# Nanobody design against a putative Se/S carrier protein-like domain

A strand tyrosine stands out at this site, offering both an aromatic face and a hydroxyl group beside a neighboring strand and a helix. The target is a putative Se/S carrier protein-like domain-containing protein from Clostridiaceae. All structures and binding effects described here come from computation, with no experimental measurement.

Target sequence: MKNMPEEESYYIAVFESKNHALQTYQHLEGLNLQQFQIIATPCKIKAGCSYSIRFDALEDLDVLIRETKRVHKKIASVYYVERTNRIRSFKKIKII

Starting nanobody, numbered sequentially rather than by an antibody scheme: EVQLQASGGGLVQAGGSLRLSCAASGRTSNIQTMAWFRQAPGKEREFVTAISRSGDRTSYTDSVKGRFTISRDNAKNTVYLEMNSLKPEDTAVYYCATDRIRDLRDFSDRGDYLYWGQGTQVTVSS

Backbone model:
């Protein structure tokens, strides 16, 4: 039985602090926007204790930017992440 | 939202045992960490123990290691705390809590937990 692929790709929006990410995530959950998942920020992107919001489709970035602004928070950066077994690559996405 | 219901507290003599339960209901599918915190009179709520969604990672505060065991039953959306060799210092209201954070590395920060139960009193007499 295959529950998770060994290869996956997704996006993460990195916030400047865990509190910014948590407050944004609570807002999204209150709107029943289930496509977003809060995660600990991968250490390769930012050392220290920060959280990110993960989503699987680039189309959801616009939703995330809009809702983050509504709660007066800012997304610091967005990355496209590819994972093949133990190797993750991170590509920074230009936010327009 | 998630609702948490803690139970199993009571009065017990030092050296005794208790088993606490905490059942989650509501939107339970994305619960990640389940944890127990406790609050003694006049003190801040403190981390006791937590268990990851899969059960493969557990964490205990030093004062309870070897005496307390956390487990979870995901089919019942319930977390348990087996407390043995209880001491008067364990007297507190015990709260269960859950989060939504994938890949959380440190379970002990109470600010990471979005949902909290009402608590159950544990009193350990000499």
């Amino acid at each position: 039985m295959k529950n998770m692929p060994e290869e996956e790709s997704y996006y993460i929006a990195v916030f400047e602090s865990k509190n910014h990410a948590l407050q944004t995530y609570q807002h999204l959950e209150g709107l029943n926007l289930q496509q977003f998942q809060i995660i600990a920020t991968p250490c390769k992107i930012k050392a220290g204790c920060s959280y990110s919001i993960r989503f699987d489709a680039l189309e959801d970035l616009d939703v995330l930017i809009r809702e983050t602004k509504r709660v007066h928070k800012k997304i610091a950066s967005v990355y496209y992440v590819e994972r093949t077994n133990r190797i993750r690559s991170f590509k920074k996405i230009k936010i327009i | 939202e998630v609702q948490l219901q803690a139970s199993g507290g009571g009065l017990v003599q030092a050296g005794g045992s208790l088993r606490l339960s905490c059942a989650a209901s509501g939107r339970t599918s994305n619960i990640q960490t389940m944890a127990w915190f406790r609050q003694a009179p006049g003190k801040e709520r403190e981390f006791v123990t937590a268990i990851s969604r899969s059960g493969d990672r557990t964490s205990y505060t030093d004062s309870v290691k070897g005496r307390f065991t956390i487990s979870r039953d995901n089919a019942k959306n319930t977390v348990y705390l087996e407390m043995n060799s209880l001491k008067p210092e364990d007297t507190a209201v015990y709260y269960c809590a859950t989060d939504r954070i994938r890949d959380l590395r440190d379970f002990s920060d109470r600010g990471d937990y979005l949902y909290w139960g009402q608590g159950t009193q544990v009193t350990v007499s000499s």

That tyrosine is the target's Tyr51. The site also includes the strand from Gln37 to Ala40, Arg54 on another stretch of strand, and the helical residues Lys18, Leu22, Tyr25 and Glu29. The nanobody engages it mainly through its CDR3 loop, where all swaps lie unless noted. Each candidate is made from, and compared with, the best design so far.

## 1. Arg102→Leu

Arg102→Leu is predicted to strengthen binding and is carried forward. Both side chains pack against the target's Gln37 and Ile39, and both backbones hydrogen-bond to those of Ile38 and Ala40. Arginine, however, puts a positive charge near the target's Arg54. Leucine probably helps by removing that repulsion while preserving the fit.

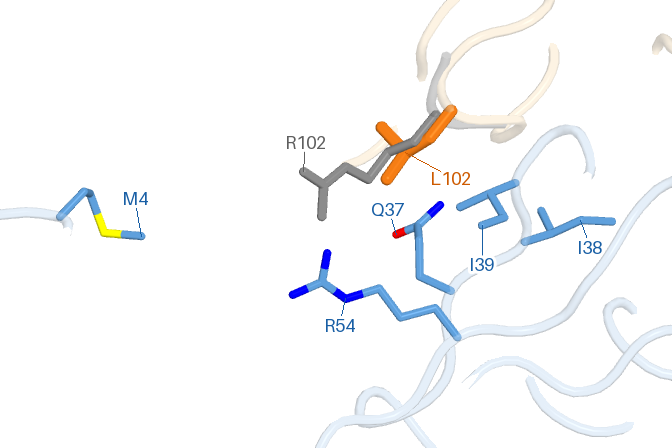
Arg102→Leu near Gln37, Ile39 and Arg54, with the old side chain in gray, the new one in orange and target residues in blue. The close-ups each come from a single predicted structure, whose polar contacts are dashed; some don't hold up in repeat predictions, and the text doesn't count them.

## 2. Arg100→Asn/Ile101→Val/Arg105→Pro

Arg100→Asn/Ile101→Val/Arg105→Pro comes out far behind in the prediction, and the nanobody cannot be placed reliably. Previously, Arg100 forms a salt bridge with the target's Glu29, Ile101 packs among Leu22, Ile38, Ile39 and Tyr51, and Arg105 only grazes the surface. The loss cannot be assigned to one swap.

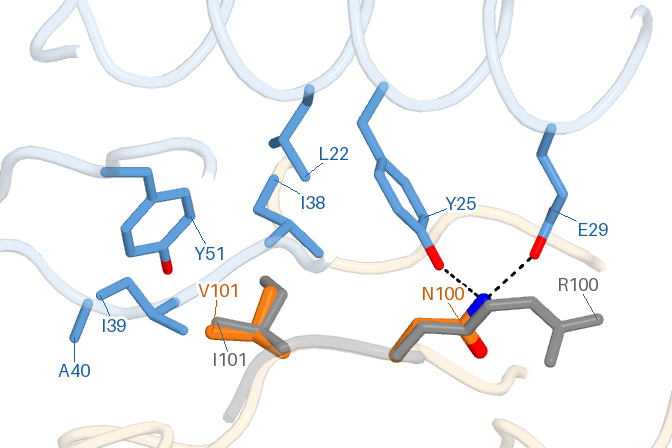
Ile101→Val and Arg100→Asn with target Tyr25, Glu29, Ile38 and Tyr51.

## 3. Ile101→His/Leu102→Thr/Tyr115→Phe

Ile101→His/Leu102→Thr/Tyr115→Phe is predicted to be very damaging, and no dependable binding mode emerges. Two hydrophobic residues along the target's strand become more polar, and position 115 loses the hydroxyl that could sustain its hydrogen bond to the target's Glu29. Any of these may contribute.

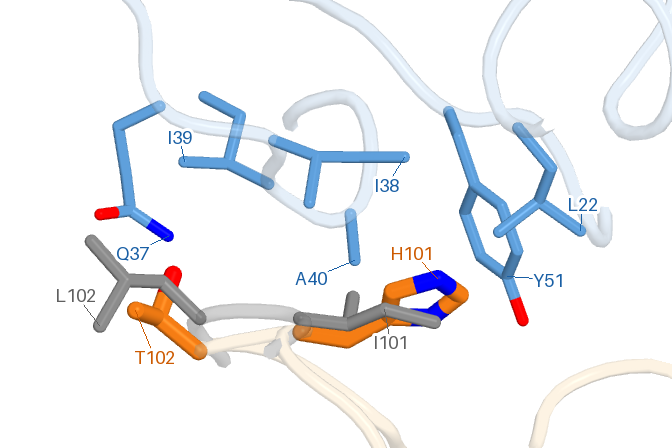
Ile101→His and Leu102→Thr, laid onto the earlier pose, by target Ile38, Ile39 and Tyr51.

## 4. Asp99→Ser/Arg100→Asn/Leu114→Phe

Asp99→Ser/Arg100→Asn/Leu114→Phe is strongly favored by the calculation and becomes the best design so far. Position 99 has no stable target contact in either form. Asn100 gives up the salt bridge but hydrogen-bonds to the target's Tyr25 and Glu29. Where Leu114 rests on Tyr25 and Gln26, Phe114 reaches Leu22, Tyr25 and Ile38. The ring plausibly fills the hydrophobic space between helix and strand, although the three swaps share the credit.

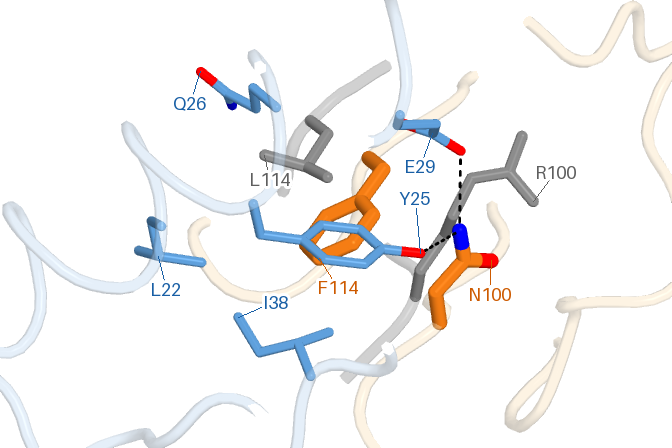
Arg100→Asn and Leu114→Phe with target Leu22, Tyr25, Glu29 and Ile38.

## 5. Ile101→Asp/Asp103→Trp/Phe114→Ile

Ile101→Asp/Asp103→Trp/Phe114→Ile is computed to be highly unfavorable, leaving the complex uncertain. It puts a charge where Ile101 meets the target's Ile38, Ile39 and Tyr51, adds bulk where Asp103 rests on Ile39, and removes the ring at 114. Burying a carboxylate on a nonpolar surface is one likely cost.

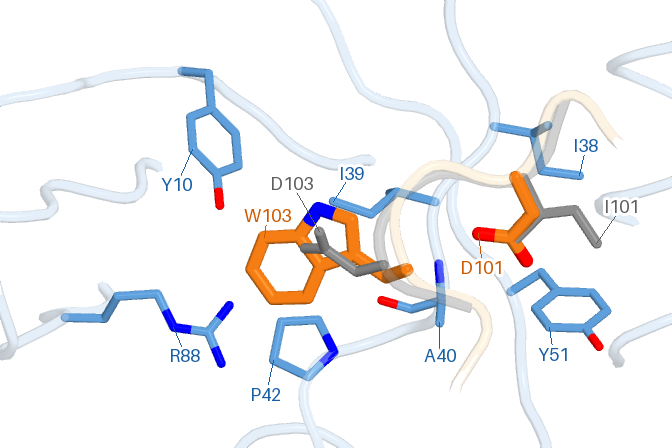
Asp103→Trp and Ile101→Asp, laid onto the earlier pose, near target Ile38, Ile39 and Tyr51.

## 6. Ile101→Val/Arg105→Pro/Asp109→Gln

Ile101→Val/Arg105→Pro/Asp109→Gln comes out ahead in the prediction, and all three swaps are kept. The nanobody shifts, and Val101 adds the target's Ala40 to its contacts with Ile38, Ile39 and Tyr51. Pro105 gives up a hydrogen bond to the Thr41 backbone, Gln109 loses a salt bridge to Lys18, and Phe114 leaves Tyr25. A closer fit along the strand may outweigh these losses. All three swaps of candidate 2 are now present, so their effect appears to depend on the rest of the loop.

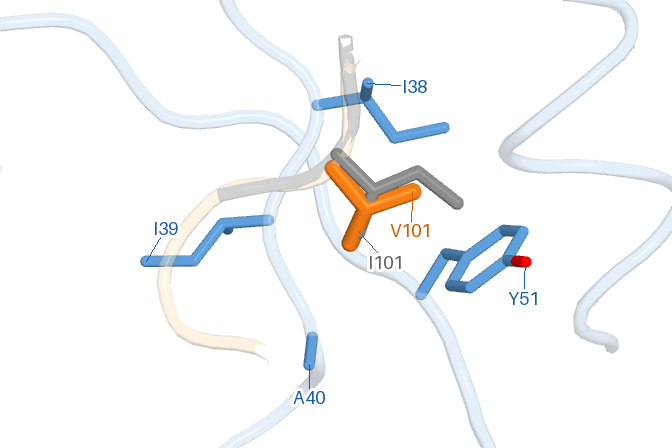
Ile101→Val with target Ile38, Ile39, Ala40 and Tyr51.

## 7. Val101→Ile/Leu102→Arg

Val101→Ile/Leu102→Arg is predicted to weaken binding. Both positions keep their contacts, while the nanobody's Asp103 loses its packing against the target's Ile39. The contacts explain little, though the result agrees with the earlier preference for leucine at 102.

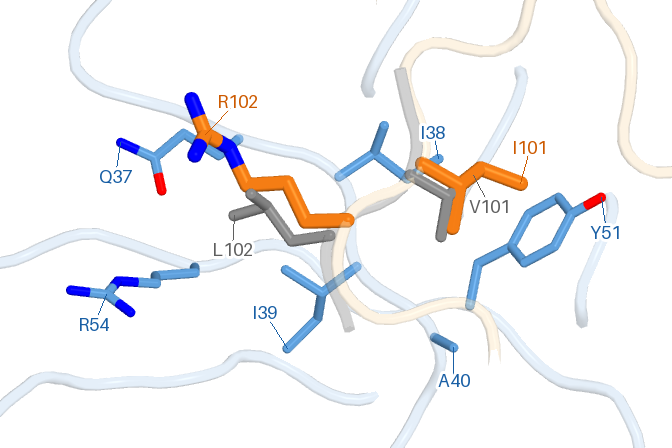
Leu102→Arg and Val101→Ile with target Ile38, Ile39, Tyr51 and Arg54.

## 8. Gly111→Arg/Phe114→Leu

Gly111→Arg/Phe114→Leu is strongly disfavored by the calculation. Gly111 only brushes the target's Tyr51, whereas Arg111 hydrogen-bonds to Asn19 in a shifted pose. Position 114 moves from Leu22 and Ile38 to Tyr25, Gln26 and Glu29, and the nanobody's Val101 and Asp103 lose Ala40 and Ile39, respectively. The new polar contacts seem unable to make up for the lost hydrophobic packing.

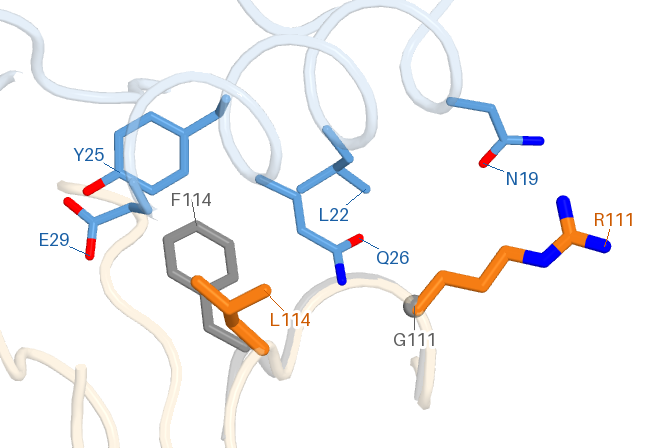
Phe114→Leu and Gly111→Arg near target Asn19, Leu22 and Tyr25, with the old binder laid onto the new pose.

## 9. Val101→Ile/Leu102→Pro/Gln109→Asp

Val101→Ile/Leu102→Pro/Gln109→Asp is predicted to weaken binding greatly. The pose shifts, and Asp109 regains the salt bridge to the target's Lys18, but Ile101 keeps only Ile38 and Tyr51. Pro102 scarcely reaches the strand, and both backbone hydrogen bonds disappear. Proline has no amide hydrogen to donate, which makes disrupted strand pairing a likely cause.

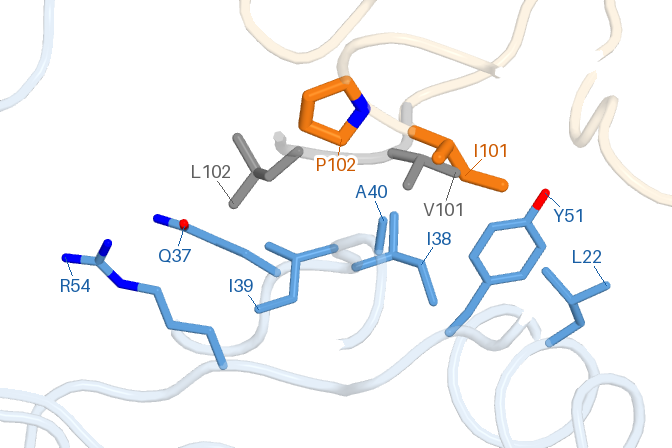
Val101→Ile and Leu102→Pro with target Ile38, Ile39, Ala40 and Tyr51.

## 10. Leu102→Ile

Leu102→Ile comes out behind in the prediction. Isoleucine retains the same packing partners and backbone bonds, yet its neighbors Val101 and Asp103 lose the target's Ala40 and Ile39, despite new contacts elsewhere. Branching next to the backbone may change how the loop sits, suggesting that shape matters here as well as hydrophobicity.

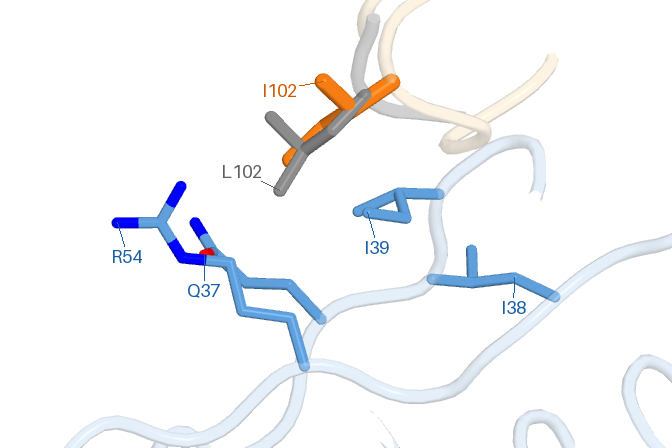
Leu102→Ile with target Gln37, Ile38, Ile39 and Arg54.

## 11. Asn30→Gly/Val101→His/Leu104→Tyr

Asn30→Gly/Val101→His/Leu104→Tyr is computed to be very unfavorable, with no reliable placement. Asn30, in CDR1, and Leu104 make only glancing contacts beforehand, while Val101 packs against four target residues. Histidine may be too large and polar there, but it is never tested alone.

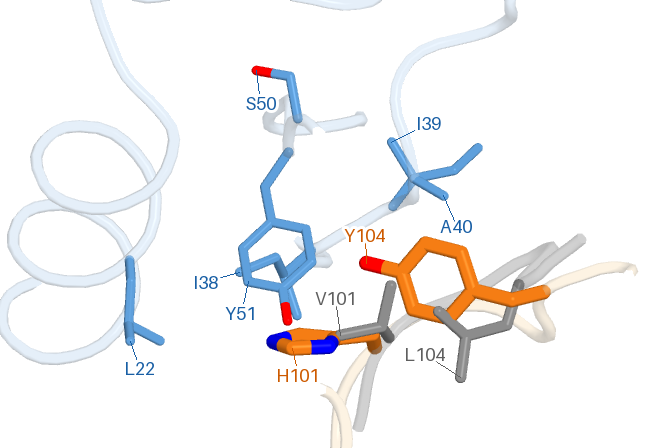
Val101→His and Leu104→Tyr, laid onto the earlier pose, near target Ile38, Ala40 and Tyr51.

## 12. Asn100→Arg

Asn100→Arg is predicted to be severely damaging, and the binding mode becomes uncertain. Asn100 packs on and hydrogen-bonds to the target's Tyr25. Arginine is accommodated in the starting design, so its length may conflict specifically with the remodeled loop.

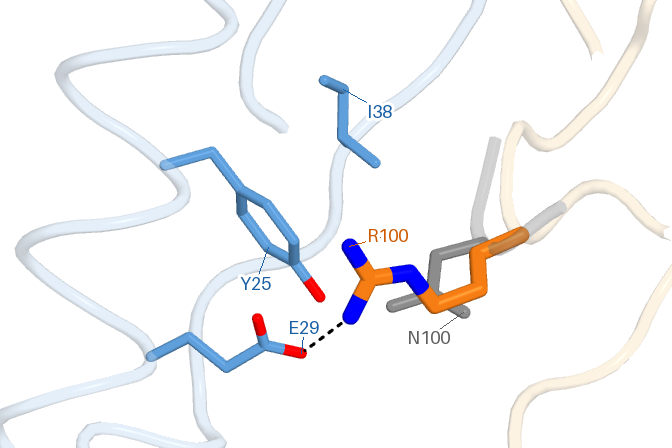
Asn100→Arg with target Tyr25, Glu29 and Ile38.

## 13. Pro105→Ile/Gly111→Phe/Asp112→Tyr

Pro105→Ile/Gly111→Phe/Asp112→Tyr falls far behind in the prediction and yields no trustworthy complex. Pro105 and Gly111 are peripheral, but Asp112 forms a salt bridge with the target's Lys18 and a hydrogen bond with Tyr51. Losing that carboxylate is a plausible cause, as is crowding by two new rings.

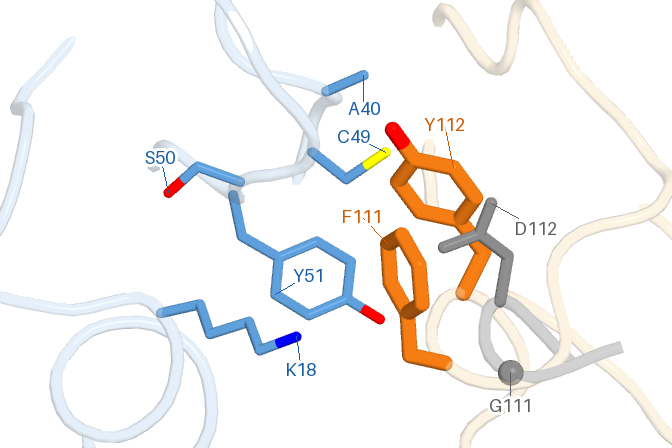
Asp112→Tyr and Gly111→Phe with target Lys18 and Tyr51.

## 14. Val101→Ile/Leu102→Arg/Asp112→Asn

Val101→Ile/Leu102→Arg/Asp112→Asn is heavily disfavored by the calculation. It differs from candidate 7 only at 112, yet that candidate keeps a defined pose and this one does not. Asparagine resembles aspartate in size but cannot form a salt bridge with the target's Lys18, which points to the importance of the charge.

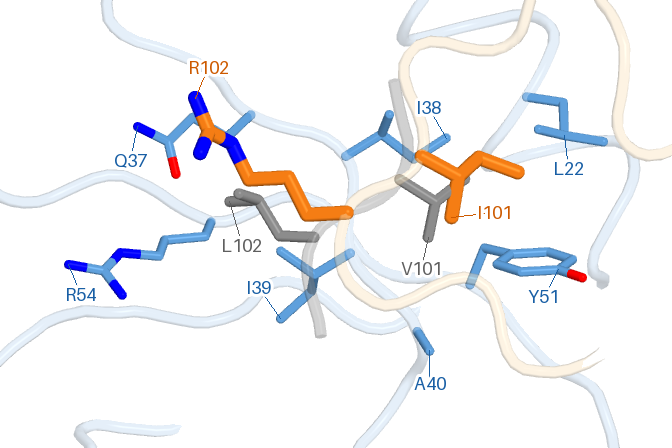
Leu102→Arg and Val101→Ile with target Ile38, Ile39, Tyr51 and Arg54.

## 15. Gly111→Pro/Tyr115→Asp

Gly111→Pro/Tyr115→Asp is predicted to be advantageous and is carried forward. Pro111, like glycine, only skims the target's Tyr51, and Asp115 loses the tyrosine's faint contact with Glu29. Direct contacts do not explain the gain. Proline may stiffen the loop beside Asp112, but neither swap is isolated.

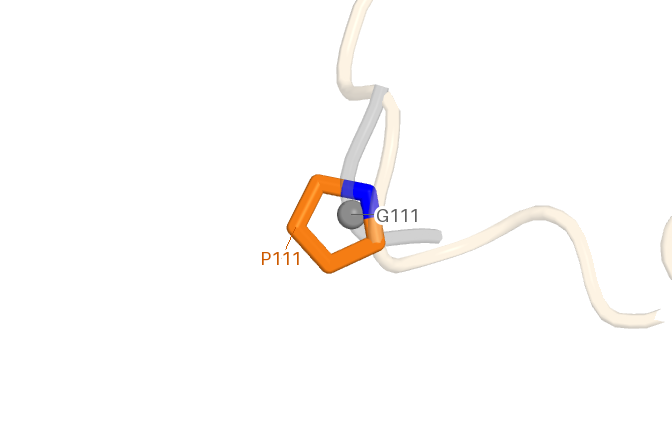
Gly111→Pro, with no target residue close enough to be drawn.

## 16. Phe114→Leu

Phe114→Leu is predicted to weaken binding sharply. Phenylalanine packs against the target's Leu22 and Ile38, whereas leucine makes only marginal contact with Leu22, Tyr25 and Gln26. The nanobody's Val101 and Asp103 again lose Ala40 and Ile39. This single swap suggests that the ring both links helix to strand and helps seat the rest of the loop.

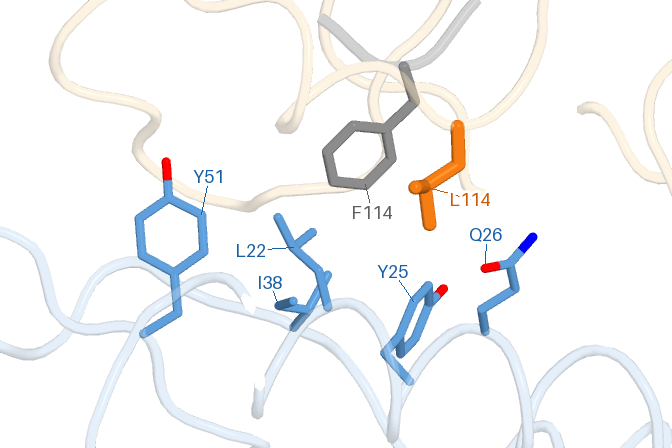
Phe114→Leu with target Leu22, Tyr25, Gln26 and Ile38.

## What the predictions favor

Candidate 15 is the best overall. It has a confidently modeled interface and comes out far ahead of the starting design in the prediction. It carries Asp99→Ser/Arg100→Asn/Ile101→Val/Arg102→Leu/Arg105→Pro/Asp109→Gln/Gly111→Pro/Leu114→Phe/Tyr115→Asp.

Final sequence: EVQLQASGGGLVQAGGSLRLSCAASGRTSNIQTMAWFRQAPGKEREFVTAISRSGDRTSYTDSVKGRFTISRDNAKNTVYLEMNSLKPEDTAVYYCATSNVLDLPDFSQRPDYFDWGQGTQVTVSS

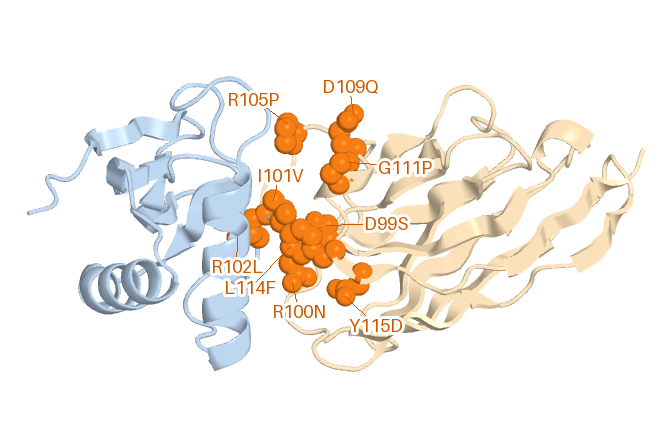
The final complex, with the target in pale blue, the binder in pale orange and side chains that differ from the start as orange spheres.

The predictions favor a CDR3 that pairs with the target's strand through backbone hydrogen bonds from position 102 to Ile38 and Ala40. Leucine suits 102 better than arginine or isoleucine, and a small aliphatic residue at 101 fits against Ile38, Ile39, Ala40 and Tyr51. Phenylalanine at 114 spans the target's Leu22 and Ile38. Around this core, the nanobody's Asp112 supplies a negative charge for Lys18 and an acceptor for Tyr51, while the short, polar Asn100 meets Tyr25.

In this loop, the calculations argue against positive charge near the target's Arg54, arginine at 100 and leucine at 114. On evidence from combined swaps, they also disfavor proline at 102, polar residues at 101 and loss of the charge at 112. Extra salt bridges or hydrogen bonds at the rim are not expected to compensate for a loosened fit along the strand.